Reshaping a nanobody against a winged helix-turn-helix regulator

The target is a winged helix-turn-helix transcriptional regulator from Bacillota, possibly a single domain of it.

Target sequence: MNLTDIFKMLTDDTRIRLLNILSENQLCVCEVQAVLDISQTNASKHLNKLKAAGLITDEKKSQWSYYYLNDSFWEKNQYLYQYLKEQWHTEDRYINDQKNLKEYISKNIDCTFILK

Starting nanobody: DVQLVESGGGLVQPGGSLRLSCAASGRTLSRLSFGWFRQAPGKAREFVVAINRDGSTSDAVSLEGRFTISRDNAKNTVYLQINSLRPEDTAVYYCASTRRFTLRLSGLESLAFYWGQGTLVTVSS

The site spans the target's Glu24–Leu27 loop, strands bearing Glu59, Lys61, Tyr66 and Tyr68, helical Glu31 and Asp71, and the stretch from Ile105 to Thr112. Nanobody numbering is sequential along the chain. All structures and binding effects here are computed, and only experiments could confirm them. Substitutions are always in the binder, and each mutant is compared with the parent sequence, the best design so far.

Is binding likely to be reinforced by p.Arg104Gln + p.Ala112Phe? In CDR3, Arg104 grazes target Asn108, and Ala112's backbone hydrogen-bonds to target Lys61.

Prediction: likely reinforced, so both carry forward. Gln104 has no steady contact, Phe112 keeps the backbone bond, and binder Leu108 gains packing against target Ile109. The benefit may be indirect, through loop shape.

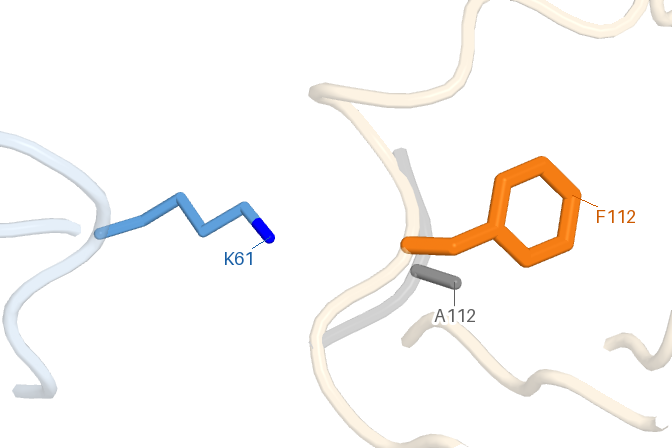
p.Ala112Phe beside target Lys61, with the old side chain gray, the new one orange and target residues blue. In every panel, a dashed line is a polar contact in that particular model; some don't hold up in repeat predictions, and the text doesn't count them.

Does p.Thr28Arg + p.Arg99Met + p.Phe101Tyr + p.Ser110Lys help or harm binding? CDR1's Thr28 and CDR3's Arg99 both engage target Asp71, the latter by a salt bridge. Phe101's backbone bonds to target Asn25, and Ser110 to target Asp110.

Prediction: it harms greatly, and no reliable binding arrangement emerges. Methionine cannot form the salt bridge, but any of the substitutions could contribute.

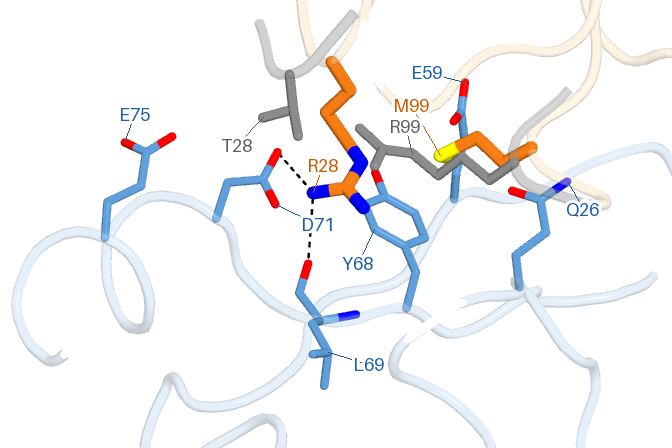
p.Arg99Met and p.Thr28Arg, with target Gln26, Tyr68 and Asp71.

Does the CDR3 mutant p.Phe101Gln + p.Leu108Arg + p.Ser110Gln + p.Phe113Leu bind more tightly? Phe101 and Ser110 bond as above, Leu108 rests on target Asn108 and Ile109, and Phe113 lies against target Gln26, Glu59, Lys61 and Tyr66.

Prediction: yes, more tightly, and it becomes the parent sequence. Gln101 adds a side-chain bond to target Asn25, Arg108 bonds to target Asn108's backbone, and Gln110 reaches target Lys61, Trp64 and Tyr66. Leu113 keeps its predecessor's partners. The richer hydrogen bonding probably helps.

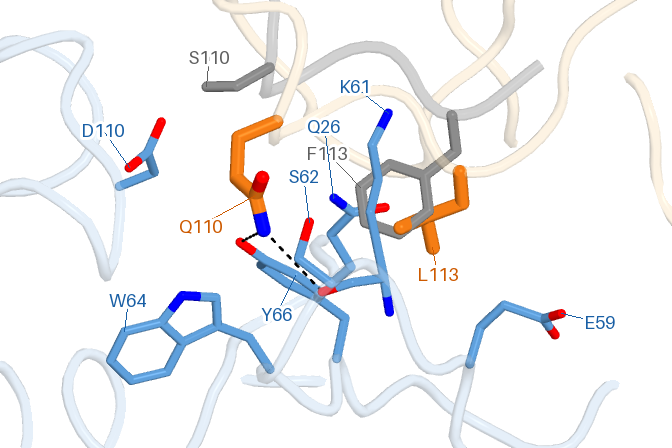
p.Phe113Leu and p.Ser110Gln among target Gln26, Glu59, Lys61, Trp64 and Tyr66.

Does p.Gln104Asp + p.Phe112Ser hold the target more firmly? Gln104 only brushes target Ser106 and Asn108, while Phe112 meets target Lys61 through its backbone.

Prediction: seemingly not; its grip loosens drastically, leaving no dependable pose. The old contacts explain little, though added negative charge or a less supported loop might matter.

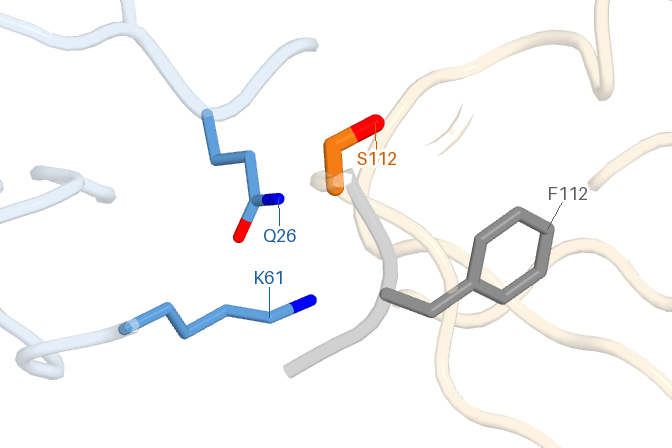
p.Phe112Ser near target Gln26 and Lys61.

In which direction does p.Arg99Leu + p.Arg100Asp + p.Phe112Trp push binding? These CDR3 arginines form salt bridges with target Asp71 and Glu31 respectively, and Phe112's backbone holds target Lys61.

Prediction: steeply downward, with no trustworthy placement. Neither bridge can survive, and Asp100 would plausibly repel the target's glutamate.

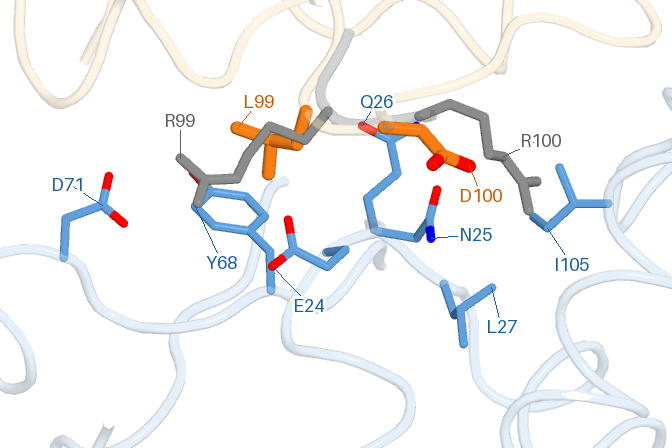
p.Arg100Asp and p.Arg99Leu overlaid on the parent's pose, with target Gln26, Tyr68 and Asp71.

Could you say whether p.Tyr114Trp is favourable? Late in CDR3, Tyr114 leans on target Glu59 and hydrogen-bonds to target Tyr68.

Prediction: favourable, and it is kept. Trp114 packs against both residues. Broader ring contact apparently outweighs the lost hydrogen bond.

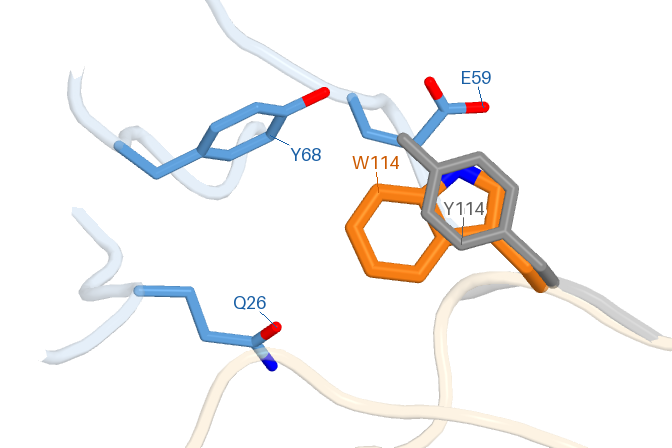
p.Tyr114Trp with target Gln26, Glu59 and Tyr68.

Is the interaction likely to be reinforced by p.Arg100Val + p.Arg108Tyr? Arg100 pairs with target Glu31 and Arg108 with target Asp110, and both also bond to target backbone.

Prediction: likely badly undermined; the complex cannot be modelled with confidence. Removing two positive charges that face acidic residues is the probable cause.

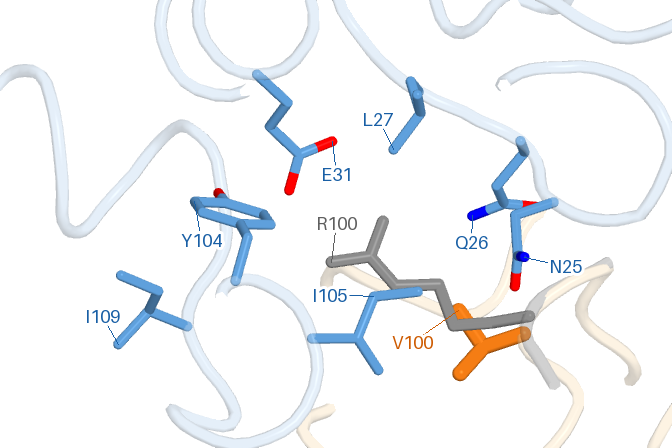
p.Arg100Val overlaid on the parent's pose, near target Gln26, Glu31 and Ile109.

Does p.Gln101Ile + p.Leu113Phe help or harm? Gln101's backbone bonds to target Asn25, and Leu113 nestles among target Gln26, Glu59, Lys61 and Tyr66.

Prediction: it harms substantially. Both positions keep their contacts, but binder Arg99 and Leu111 each lose a backbone bond to target Gln26, and Gln110 its bond to target Tyr66. Either substitution might displace CDR3.

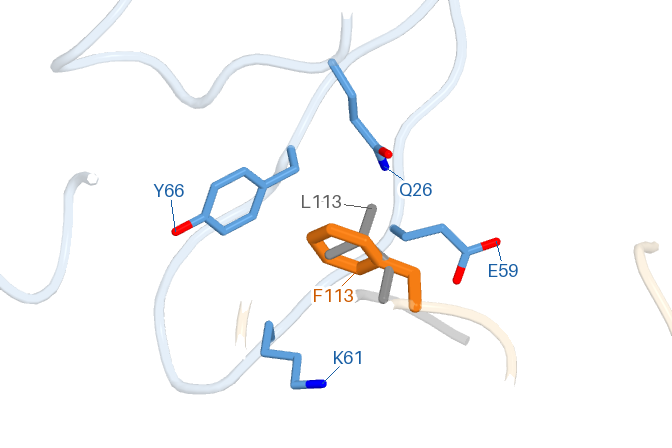
p.Leu113Phe amid target Gln26, Glu59, Lys61 and Tyr66.

Does p.Arg100Thr bind more tightly than the parent sequence? Besides pairing with target Glu31, Arg100 bonds to the backbones of target Gln26 and Ile109.

Prediction: no, far less tightly. Thr100 just skims target Asn25 and Gln26, and binder residues 99, 101 and 108 lose contacts too. This lone substitution suggests that arginine's reach and charge anchor the loop, consistent with the aspartate and valine mutants.

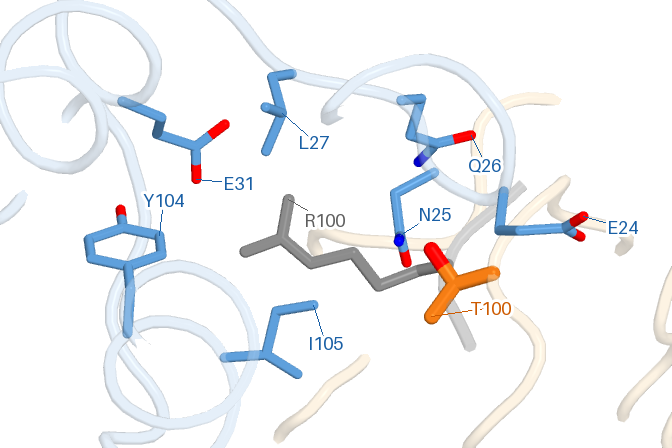
p.Arg100Thr with target Asn25, Gln26 and Glu31.

Does p.Arg27Lys + p.Arg53Glu + p.Thr102Tyr + p.Trp114Met hold on more firmly? CDR1's Arg27 pairs with target Glu75, and CDR2's Arg53 with target Glu24. Thr102 touches target Ile105, while Trp114 covers target Glu59 and Tyr68.

Prediction: seemingly not; its grip loosens. Tyr102 retains its contact, but Lys27 hardly reaches the target, and Glu53 and Met114 disengage. These losses seem to outweigh new contacts by binder Leu29.

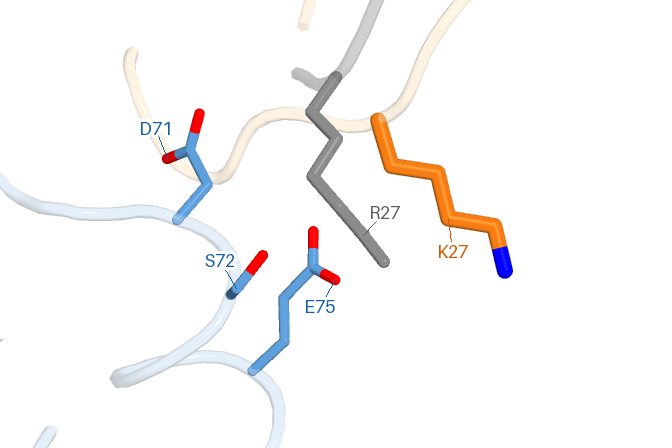
p.Arg27Lys beside target Asp71, Ser72 and Glu75.

Which way does p.Leu32His + p.Glu109Ala push binding? CDR1's Leu32 has no lasting target contact, and CDR3's Glu109 bonds to target Lys61 through its backbone.

Prediction: upward, giving a new parent sequence. Contacts at both positions are unchanged, while binder Arg100 gains packing on target Ile105. Shedding negative charge may suit this acidic site, but the contacts leave the cause open.

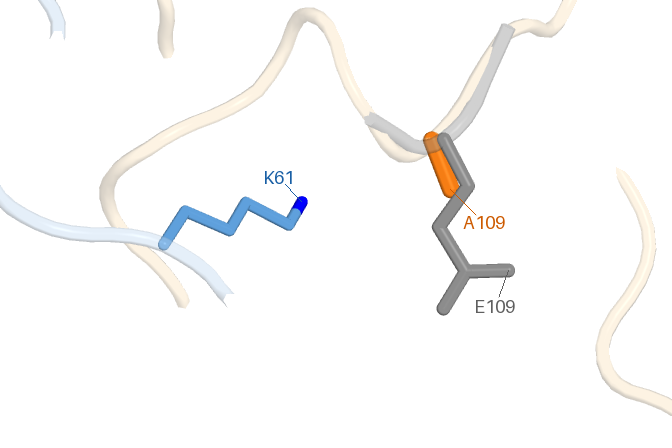
p.Glu109Ala beside target Lys61.

Is p.Arg31His + p.Arg53Lys + p.Gln101Lys + p.Leu111Arg a favourable change? CDR1's Arg31 pairs with target Asp71, and Arg53 with target Glu24. The backbones of Gln101 and Leu111 bond to target Asn25 and Gln26 respectively.

Prediction: strongly unfavourable. Lys101 gains contact with target Glu24, and Arg111 with target Asn108. However, both salt bridges vanish and binder Arg100 loses target Ile105 and Ile109, probably the greater cost.

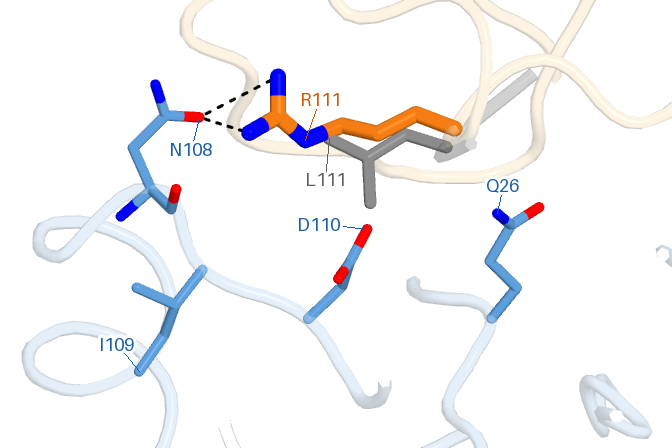
p.Leu111Arg with target Gln26, Asn108, Ile109 and Asp110.

Is binding likely to be reinforced by p.Arg31Phe + p.Arg99Gln + p.Ser106Ala? Both arginines pair with target Asp71, and CDR3's Ser106 hydrogen-bonds to target Asn108.

Prediction: likely severely undermined. Phe31 rests on target Glu24 instead, Gln99 keeps its backbone bonds to target Gln26 but loses Tyr68, and Ala106 lets go. Depriving target Asp71 of both partners is a plausible explanation.

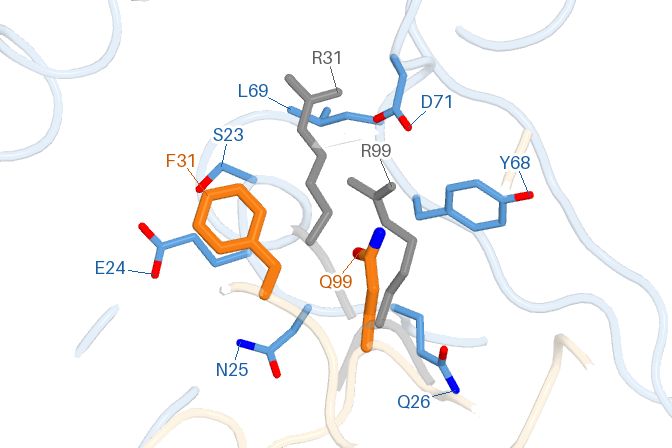
p.Arg99Gln and p.Arg31Phe around target Glu24, Gln26, Tyr68 and Asp71.

Does p.Leu29Ile + p.Asp54Ser + p.Leu111Asn help or harm? CDR1's Leu29 and CDR2's Asp54 make no steady contact, while Leu111 bonds to target Gln26 through its backbone and touches target Asp110.

Prediction: it helps, and all three are retained. Ile29 and Ser54 stay clear of the target, and Asn111 keeps only the backbone bond. Binder Thr28 engages target Asp71, while Arg53 releases target Glu24. Repositioned loops or one less negative charge may be responsible.

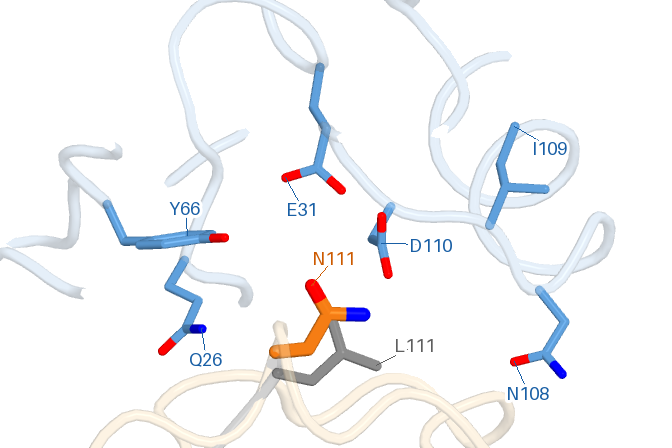
p.Leu111Asn with target Gln26, Ile109 and Asp110.

Does p.Thr102Ile bind more tightly? In CDR3, Thr102 bonds to target Asn25 through both backbone and side chain, and rests on target Ile105.

Prediction: no, less tightly. Ile102 loses these contacts, and binder Arg100 and Gln101 lose bonds to the target's loop, although Arg53 regains target Glu24. A small side chain with a hydroxyl appears to suit this spot.

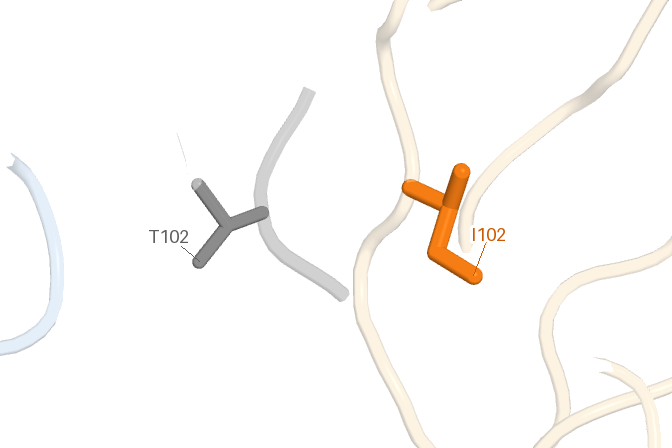
p.Thr102Ile with the old binder overlaid on the new pose and no target residue near enough to draw.

Does p.Arg31Lys + p.Arg108Gly + p.Phe112Leu + p.Trp114Pro hold on more firmly? Arg31 and Arg108 pair with target Asp71 and Asp110 respectively, Phe112's backbone holds target Lys61, and Trp114 covers target Glu59 and Tyr68.

Prediction: seemingly not; its grip weakens sharply, with no credible pose. Glycine and proline remove large contacting side chains and may distort CDR3.

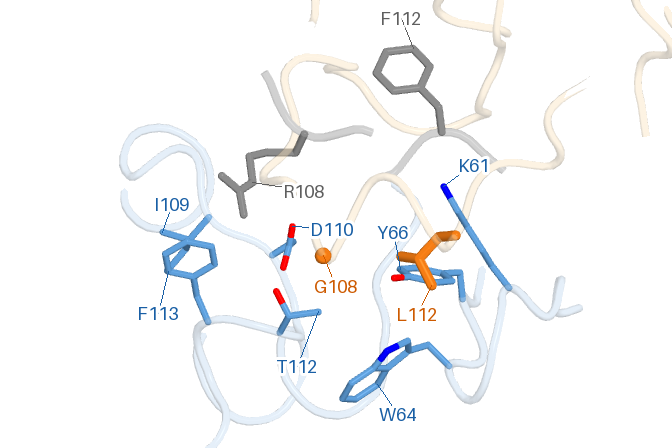
p.Arg108Gly and p.Phe112Leu overlaid on the parent's pose, near target Lys61, Ile109 and Asp110.

The best design overall is the one completed by p.Leu29Ile + p.Asp54Ser + p.Leu111Asn. It is predicted to bind far better than the start, with a confidently modelled interface.

Final nanobody: DVQLVESGGGLVQPGGSLRLSCAASGRTISRHSFGWFRQAPGKAREFVVAINRSGSTSDAVSLEGRFTISRDNAKNTVYLQINSLRPEDTAVYYCASTRRQTLQLSGRAQNFLWWGQGTLVTVSS

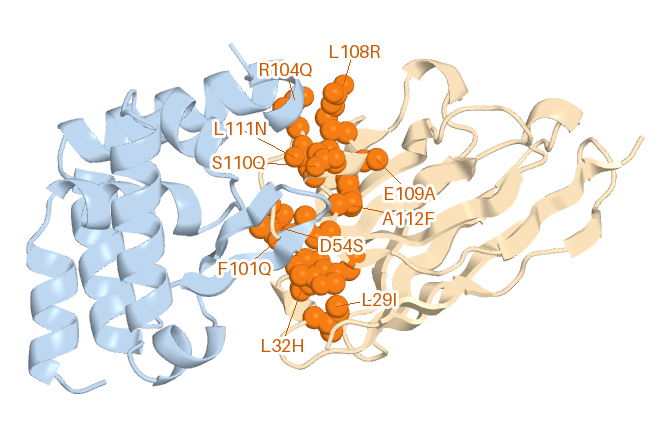
The final complex, target pale blue and binder pale orange, with side chains that differ from the start as orange spheres.

The predictions favor a CDR3 whose backbone hydrogen-bonds to the target's Glu24–Gln26 loop and Lys61, with arginines facing the surrounding acids. Binder Arg100 at target Glu31 has the clearest support. Binder Arg31 and Arg99 at target Asp71, and Arg108 at target Asp110, rest on combined substitutions. Single substitutions also favor a small polar threonine at binder position 102 and a broad tryptophan ring at 114. Binder Gln101, Gln110 and Leu113 look useful, though none is tested alone. The predictions discourage shortening or neutralizing those arginines, putting large hydrophobic groups at 102, and accepting new contacts at the expense of the central hydrogen bonds.